The target is a bacterial phosphoribosyl-ATP pyrophosphatase: MSTLATLAATIQDRRENPRAGSYTAALFAKGENEVLKKMGEEVIEVIIAAKDEGNERVIYELADFVYHTLVFLNMRGLRWEDVEAELARRFA

The starting binder is an antibody Fv, with heavy (HC) and light (LC) chains each numbered sequentially: VH: QVQLVQSGAEVKKPGASVKVSCKASGYTFTDYYIHWVRQAPGQGLEWMGYINGYSGATNYHQNFKDRVTMTRDTSISTAYMELSRLRSDDTAVYYCARDDDPKVSEVTEAPWGQGTTVTVSS VL: DIVMSQSPSSLSASVGDRVTITCKSSQSSLRNLSASDRLAWYQQKPGKSPKLLIYWVSFRASGVPDRFSGSGSGTDFTLTISSLQPEDFATYYCQQFGFYLTFGQGTKLEIK

The two are predicted to dock like this:
Amino acid sequence: MSTLATLAATIQDRRENPRAGSYTAALFAKGENEVLKKMGEEVIEVIIAAKDEGNERVIYELADFVYHTLVFLNMRGLRWEDVEAELARRFA
Amino acid sequence: QVQLVQSGAEVKKPGASVKVSCKASGYTFTDYYIHWVRQAPGQGLEWMGYINGYSGATNYHQNFKDRVTMTRDTSISTAYMELSRLRSDDTAVYYCARDDDPKVSEVTEAPWGQGTTVTVSS
Amino acid sequence: DIVMSQSPSSLSASVGDRVTITCKSSQSSLRNLSASDRLAWYQQKPGKSPKLLIYWVSFRASGVPDRFSGSGSGTDFTLTISSLQPEDFATYYCQQFGFYLTFGQGTKLEIK
């Protein structure tokens, strides 16, 4: 199972089985606007890393952005595969 | 149970090098980063850097960048920190700690090694 | 680089007291446009490894008593111990975590 698929499954589990102290469960409890805010913040972190810091930090902040994107997709009943399908359409 | 077990105490002279080991058990070593943090006698905690258990990629604090090397051996779930050109002010307890990311962690017990005392004296 | 400044450096208190320790992070102008909630608190007793108390400003780690609480936002953060117990005499560190980790200088809590 790919790393993205494993992460998506973990996010789903935290939604279904919330536990105290879980950041993911807290995002679901706070709602969609909080996740959207976090996505914007992580893009800002990527920009800062790219301009002033370096590729290791860029990858770190991109991974945080991808994590929050997967939470958002889950909130909307979507999967990463839906994003891949749009990308695949662009190669057609 | 998650454990980080470090190598034993070291006594070194100025100019020498030291290599501290940190053996992990109870989890999948390659899924996490290992951080190294030191503490001089009577002083606070000083982050030195980390190593990615999977890729071996490192990120060093600027103060140690030219003297520290962090490595790992995935076959024995062990991380290493080597500090060269030792000075007397490198006398400290050196800790390894697993990066416990609560976004995806199952349990948020942030495990630390027991510490390794390194004494640098003439 | 982010600098974490703790206040006070040391503190004397009695069992049963309410104790407050503060932590202030330095700023960069670009970093201030994004929310920073990557703040943790650690407890360290003499001769022992640090122990995580609080993640993400206010989340208690597993097994941490509810007398420990964290709060704050932006650059100003607080650890509160609501009723001090004998086992709480220790040094406390705040930490900004993430790609870089930076510890505060510590606050030593001593018995009065």
């Amino acid at each position: 199972m790919s790393t993205l698929a494993t992460l998506a499954a973990t996010i789903q589990d935290r939604r279904e089985n919330p536990r105290a102290g879980s950041y993911t469960a807290a995002l679901f409890a706070k709602g969609e606007n909080e996740v959207l805010k976090k996505m914007g913040e992580e893009v800002i972190e990527v920009i800062i890393a790219a301009k002033d810091e370096g590729n290791e930090r860029v990858i770190y902040e991109l991974a945080d952005f991808v994590y929050h994107t997967l939470v958002f997709l889950n909130m909307r009943g979507l999967r990463w595969e839906d994003v891949e399908a749009e990308l695949a359409r662009r190669f057609a | 149970q998650v454990q980080l077990v470090q190598s034993g105490a070291e006594v070194k002279k100025p100019g020498a090098s030291v290599k501290v080991s940190c053996k992990a058990s109870g989890y999948t070593f390659t899924d996490y980063y290992i951080h190294w943090v030191r503490q001089a006698p009577g002083q606070g905690l000083e982050w030195m850097g980390y190593i990615n258990g999977y890729s071996g990629a490192t990120n060093y604090h600027q103060n140690f960048k030219d003297r520290v090397t962090m490595t790992r051996d995935t076959s024995i779930s062990t991380a290493y920190m080597e500090l060269s050109r030792l000075r007397s002010d490198d006398t400290a307890v050196y800790y390894c700690a697993r990066d416990d990311d609560p976004k995806v962690s199952e349990v948020t017990e942030a495990p630390w090694g027991q510490g390794t005392t390194v004494t640098v004296s003439s | 680089d982010i600098v974490m400044s703790q206040s006070p450096s040391s503190l004397s208190a009695s069992v049963g007291d309410r104790v407050t320790i503060t932590c202030k992070s330095s700023q960069s102008s670009l970093r201030n446009l994004s929310a920073s909630d990557r703040l943790a608190w650690y407890q360290q007793k003499p001769g022992k490894s640090p122990k995580l108390l609080i993640y993400w400003v206010s989340f208690r780690a597993s097994g941490v008593p509810d007398r420990f609480s964290g709060s704050g936002s932006g650059t100003d953060f607080t650890l509160t111990i609501s009723s001090l117990q004998p086992e709480d005499f220790a040094t406390y560190y705040c930490q900004q975590f993430g790609f870089y980790l930076t510890f505060g200088q510590g606050t030593k809590l001593e018995i009065k």

All structures and outcomes described here are computational predictions, not measurements.

## HC S105E and LC F99Y

In the starting design, HC Ser105 grazes target Arg14, while LC Phe99 rests against target Glu56, Arg57 and Tyr60. Together, the changes are predicted to be advantageous, and this variant becomes the template. LC Tyr99 keeps the same partners, HC Glu105 has no steady contact, and HC Asn52 gains a hydrogen bond to target Glu56. Neither change can be credited alone.

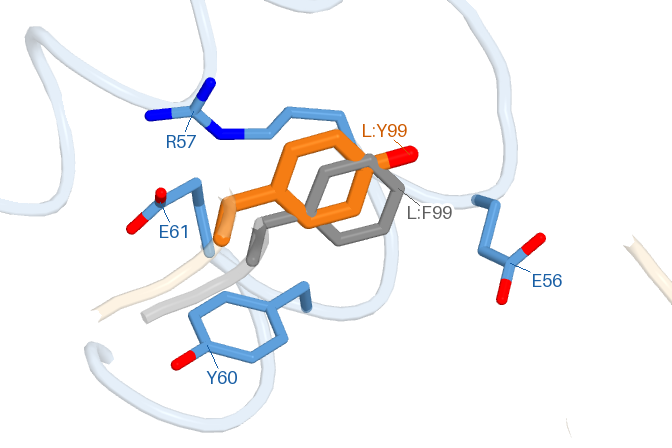
LC F99Y, with the old side chain gray, the new one orange, and target Glu56, Arg57, Tyr60 and Glu61 blue. Only one of the repeated predictions is pictured each time, with dashes for its possible hydrogen bonds; the text follows the consensus of the predictions, so the two can differ.

## HC E106R and LC R38N

HC Glu106 forms salt bridges with target Arg14 and Arg19, as LC Arg38 does with target Glu42 and Asp64. Replacing both is predicted to be severely damaging. No reliable pose emerges, probably because one complementary charge is reversed and another removed.

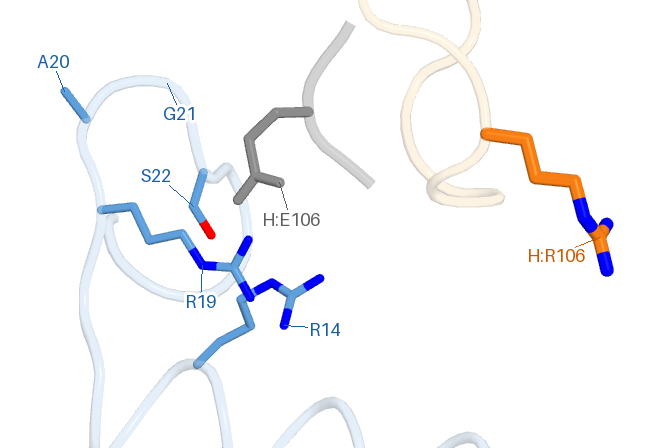
HC E106R overlaid on the template's pose, near target Arg14 and Arg19 through Ser22.

## LC D37I

LC Asp37 pairs with target Lys38 but also lies near the like charge of target Glu34. Isoleucine here is predicted to be highly damaging, and the binder cannot be placed with confidence. The salt bridge apparently outweighs any repulsion, and a hydrocarbon side chain cannot replace it.

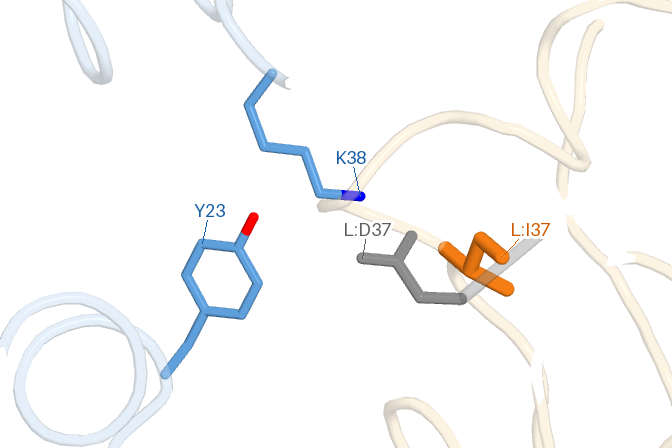
LC D37I overlaid on the template's pose, beside target Tyr23 and Lys38.

## HC E106K and LC D37W

These changes replace HC Glu106, the partner of target Arg14 and Arg19, and LC Asp37, the partner of target Lys38. The predicted effect is severely damaging, with no dependable pose. Both positions face basic residues, so losing their carboxylates is a likely cause.

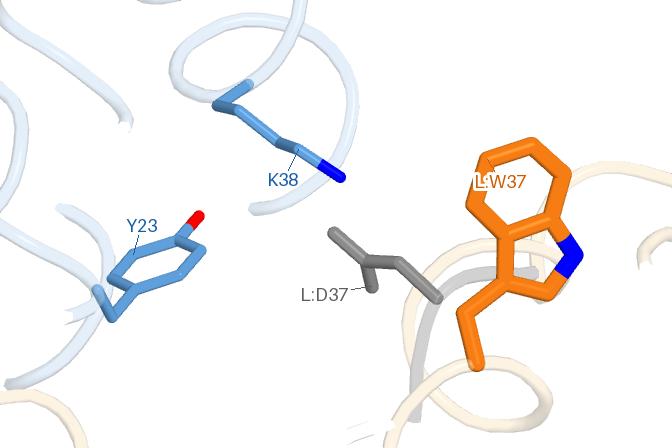
LC D37W with target Tyr23 and Lys38.

## LC W56F

LC Trp56 lies against target Tyr23. Phenylalanine is predicted to be tolerated, with no clear gain, so the template keeps tryptophan. The smaller ring still meets target Tyr23, suggesting that this contact does not need the whole indole.

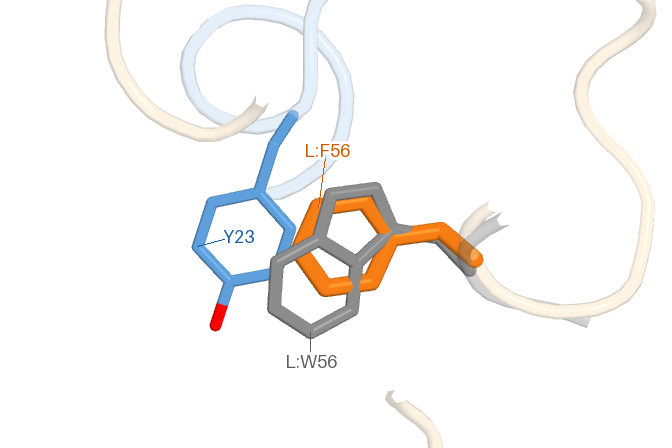
LC W56F beside target Tyr23.

## HC N52E and LC Y55H

HC Asn52 hydrogen-bonds to target Glu56, and the framework residue LC Tyr55 to the backbone of target Gly21. This variant is predicted to be damaging. Neither new residue holds a steady contact, and LC Tyr100 leaves target Arg57. Glutamate may be repelled by target Glu56, while histidine may fall short of the backbone that tyrosine reaches.

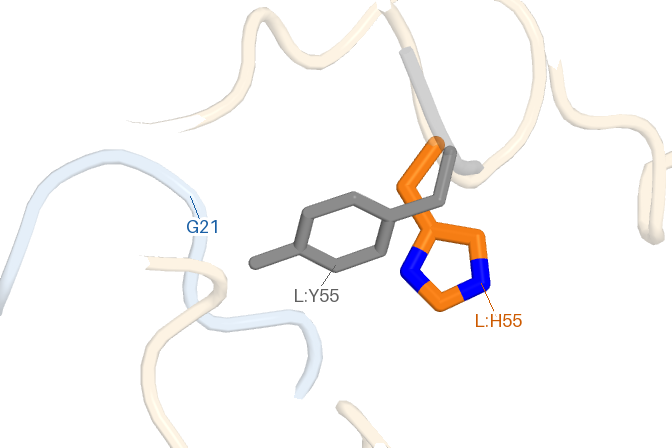
LC Y55H near target Gly21.

## LC R38L and LC Y100R

LC Arg38 bridges to target Glu42 and Asp64, and LC Tyr100 leans on target Arg57. The double change is predicted to be very damaging and yields no convincing pose. Leucine cannot pair with the acids, and the new arginine would face another arginine; either could be responsible.

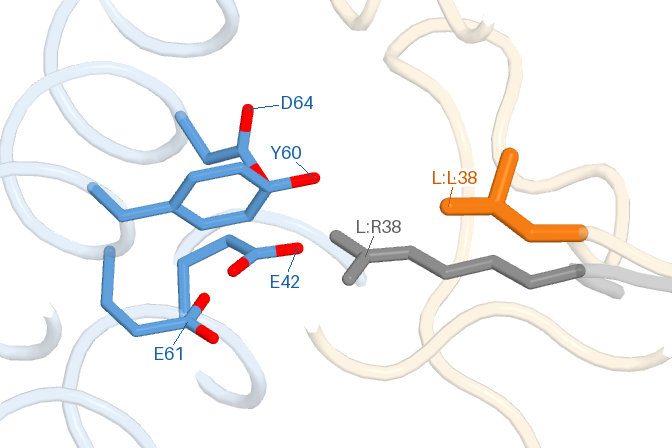
LC R38L overlaid on the template's pose, among target Glu42, Tyr60, Glu61 and Asp64.

## LC F59W

LC Phe59 covers target Gly21, Tyr23 and Ala26. Enlarging its ring is predicted to be damaging. Tryptophan retains only the Ala26 contact, and HC Asn52 and LC Tyr100 lose their contacts with target Glu56 and Arg57. The indole seems to fit this surface poorly.

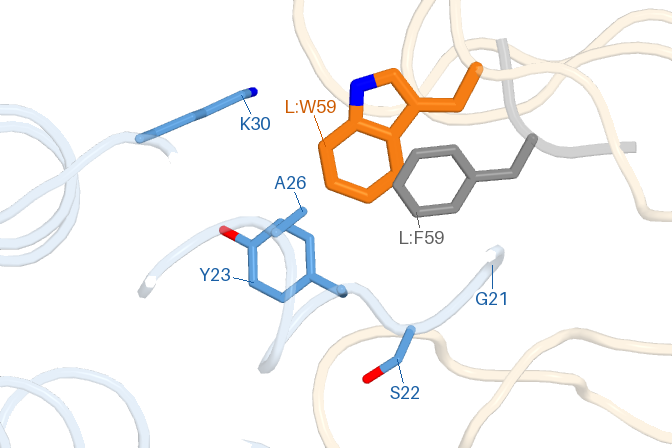
LC F59W with target Gly21, Ser22, Tyr23, Ala26 and Lys30.

## LC F59T

Threonine replaces the same phenyl ring over target Gly21, Tyr23 and Ala26. It too is predicted to be damaging. The short side chain only brushes target Gly21, and LC Tyr100 again loses target Arg57. Taken with tryptophan, this suggests a preference for phenylalanine's size and shape.

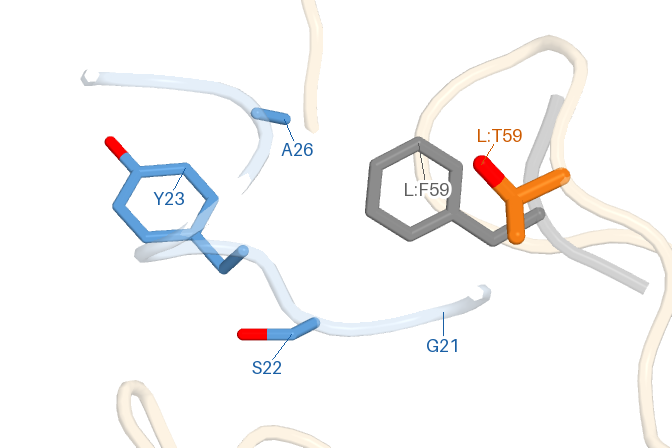
LC F59T with target Gly21, Ser22, Tyr23 and Ala26.

## LC Y99E

LC Tyr99 sits against target Glu56, Arg57 and Tyr60. Glutamate in its place is predicted to be severely damaging, leaving the pose unresolved. The likely costs are lost ring packing and a negative charge beside target Glu56.

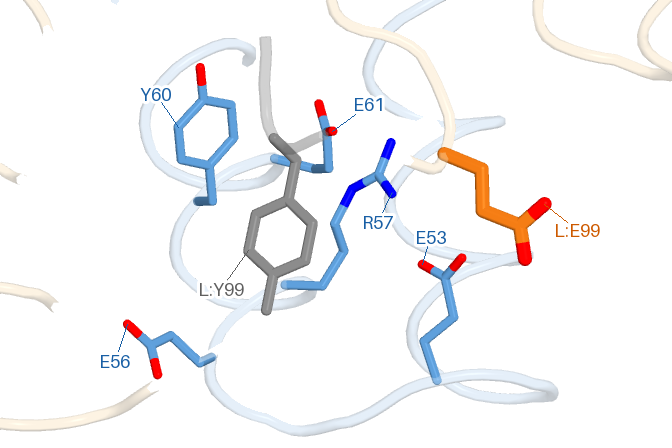
LC Y99E overlaid on the template's pose, near target Glu53, Glu56, Arg57, Tyr60 and Glu61.

## HC Y33R and LC Y99A

HC Tyr33 hydrogen-bonds to target Glu56, which LC Tyr99 touches along with target Arg57 and Tyr60. The combination is predicted to be damaging. LC Ala99 reaches only target Arg57, while HC Arg33 forms a salt bridge with target Glu56 and contacts target Tyr60. These new interactions may not make up for the missing rings.

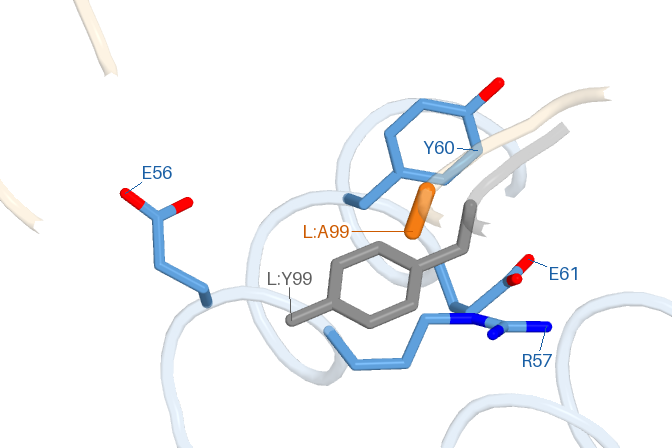
LC Y99A with target Glu56, Arg57, Tyr60 and Glu61.

## LC Y99H

Histidine takes the place of LC Tyr99 against target Glu56, Arg57 and Tyr60. The change is predicted to be strongly damaging, and no trustworthy pose results. Aromatic character alone seems insufficient, perhaps because imidazole is smaller and more polar.

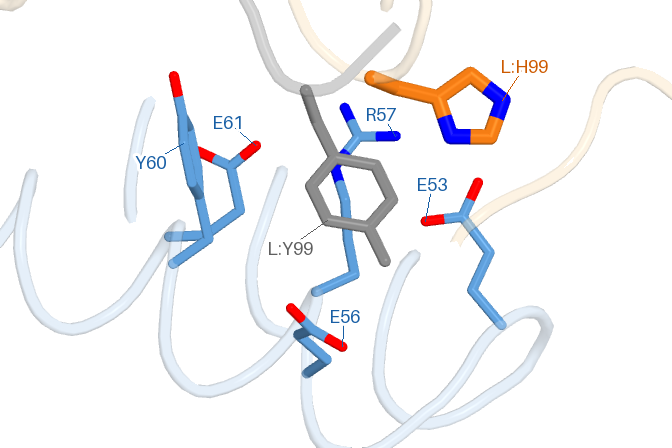
LC Y99H overlaid on the template's pose, near target Glu53, Glu56, Arg57, Tyr60 and Glu61.

## LC R31S

LC Arg31 forms salt bridges with target Glu45 and Glu53, touches target Ile48, and approaches the like charge of target Arg57. Serine is predicted to be tolerated, and the template stays as it is. LC Ser31 keeps the Ile48 contact and makes a backbone hydrogen bond with target Arg57, while LC Leu33 engages target Ile44 and Glu45. These gains and reduced repulsion may offset the lost salt bridges.

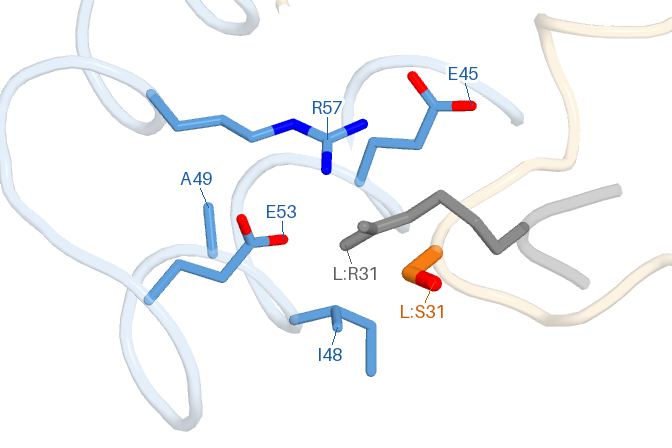
LC R31S among target Glu45, Ile48, Ala49, Glu53 and Arg57.

## HC K103Q

HC Lys103 lies against target Tyr23, Tyr67 and His68, with a salt bridge to target Asp64 and a backbone hydrogen bond to target Thr24. Glutamine is predicted to be strongly advantageous, making this variant the new template. HC Gln103 keeps both tyrosine contacts and hydrogen-bonds to target Asp64. Elsewhere, LC Arg31 gains packing against target Arg57, and LC Arg38 loses its bridge to target Glu42. The contacts do not readily explain so large a gain; a neutral side chain may be cheaper to bury among aromatic rings.

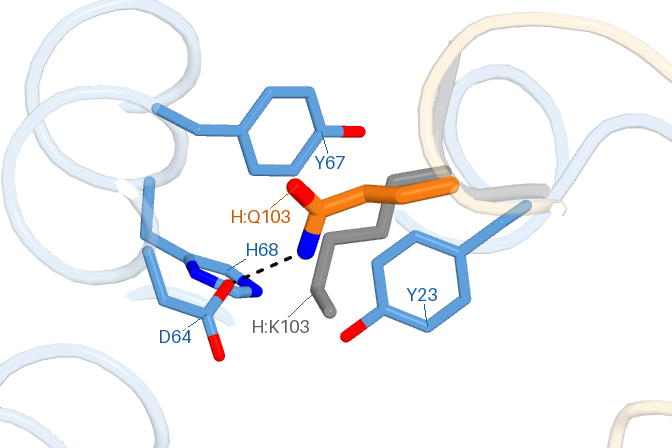
HC K103Q with target Tyr23, Asp64, Tyr67 and His68.

## LC Y99D

In the new template, LC Tyr99 still meets target Glu56, Arg57 and Tyr60. Aspartate is predicted to be highly damaging. The binder shifts, LC Asp99 ends up near target Glu53, and HC Gln103 and HC Val104 lose packing contacts. As with glutamate, an acid appears ill suited to this largely acidic patch.

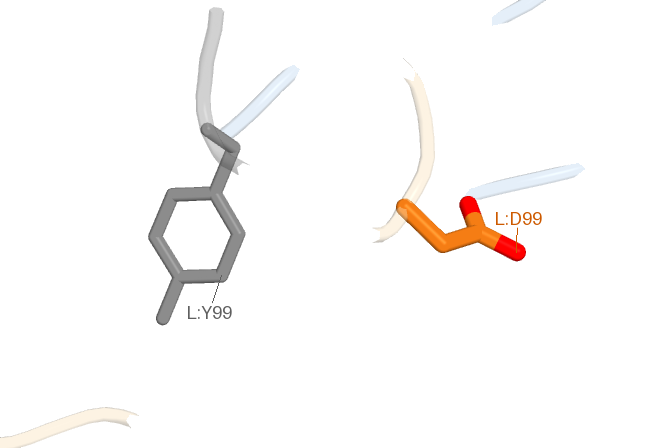
LC Y99D, with the template overlaid on the variant's pose and no target residue near enough to draw.

## HC Q103T

HC Gln103 touches target Tyr23 and Tyr67 and hydrogen-bonds to target Asp64. Threonine is predicted to be tolerated but is not carried forward. It preserves both ring contacts without the hydrogen bond, which suggests that glutamine's advantage comes mainly from removing lysine.

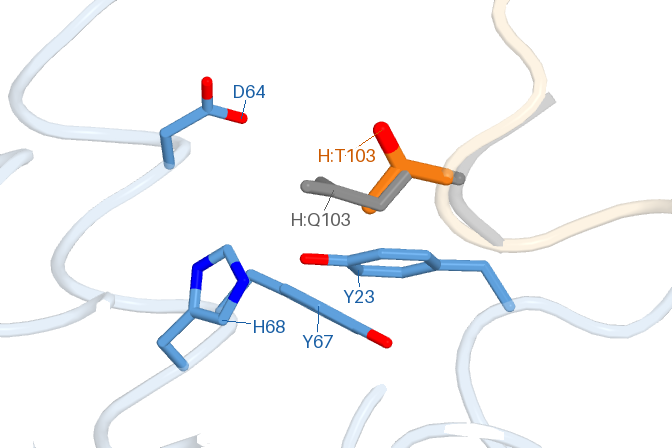
HC Q103T with target Tyr23, Asp64, Tyr67 and His68.

## LC Y99F

This change restores the starting residue where LC Tyr99 contacts target Glu56, Arg57 and Tyr60. The predicted effect is neutral, and the template keeps tyrosine. Phenylalanine holds the same partners and adds a backbone hydrogen bond to target Tyr60. The hydroxyl seems dispensable, hinting that HC S105E contributes to the first variant's gain.

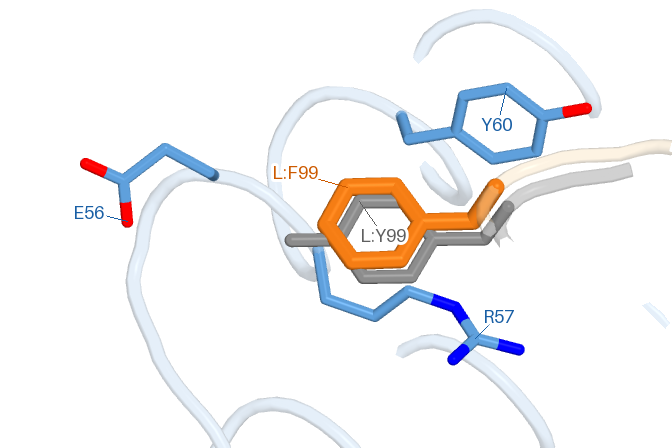
LC Y99F against target Glu56, Arg57 and Tyr60.

## HC Q103F and HC V104F

HC Gln103 contacts target Tyr23, Asp64 and Tyr67, while HC Val104 rests on target Leu7 and Tyr67. Phenylalanine at both positions is predicted to be damaging. HC Phe103 keeps the tyrosine contacts, HC Phe104 additionally reaches target Thr10, Ile11, Arg14 and Thr24, and both make backbone hydrogen bonds. However, HC Glu106 loses its salt bridges to target Arg14 and Arg19, although HC Glu105 picks up the latter. The added bulk may rearrange the loop at the expense of charge pairing.

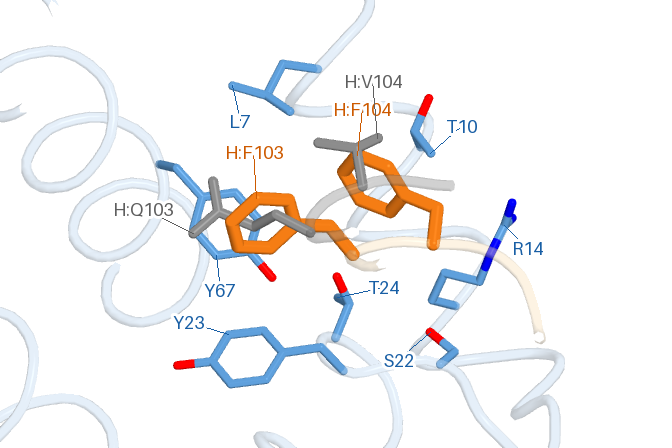
HC Q103F and HC V104F among target Leu7, Thr10, Arg14, Ser22, Tyr23, Thr24 and Tyr67.

## The final design and what the target favors

The best design carries HC K103Q, HC S105E and LC F99Y: VH: QVQLVQSGAEVKKPGASVKVSCKASGYTFTDYYIHWVRQAPGQGLEWMGYINGYSGATNYHQNFKDRVTMTRDTSISTAYMELSRLRSDDTAVYYCARDDDPQVEEVTEAPWGQGTTVTVSS VL: DIVMSQSPSSLSASVGDRVTITCKSSQSSLRNLSASDRLAWYQQKPGKSPKLLIYWVSFRASGVPDRFSGSGSGTDFTLTISSLQPEDFATYYCQQFGYYLTFGQGTKLEIK

Together these changes are predicted to be strongly advantageous over the start, and the modelled interface is of moderate confidence.

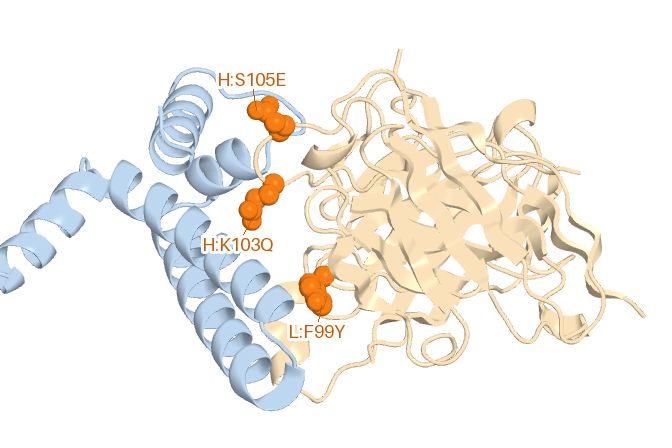
The final complex, with the target pale blue, the binder pale orange, and side chains that differ from the start as orange spheres.

The predictions favor a neutral, polar residue such as glutamine or threonine over lysine at HC 103, against target Tyr23 and Tyr67, with compact HC Val104 alongside. They favor tyrosine or phenylalanine at LC 99, against target Glu56, Arg57 and Tyr60. Near target Gly21 and Tyr23, LC 59 does best with phenylalanine, while LC 56 accepts tryptophan or phenylalanine.

Around these contacts, the favored charges complement the target locally: LC Asp37 faces target Lys38, HC Glu106 faces target Arg14 and Arg19, and LC Arg38 faces target Asp64. HC Glu105 also pairs with target Arg14 in the final model. Of these, only LC Asp37 is tested alone, and the salt bridges of LC Arg31 appear replaceable.

The predictions argue against acids or histidine at LC 99, hydrophobic residues at LC 37, and paired bulky rings at HC 103 and 104. On the weaker evidence of combined changes, they also discourage reversing the charge at HC 106, removing it at LC 38, or giving up the hydrogen bonds of HC Asn52 and LC Tyr55.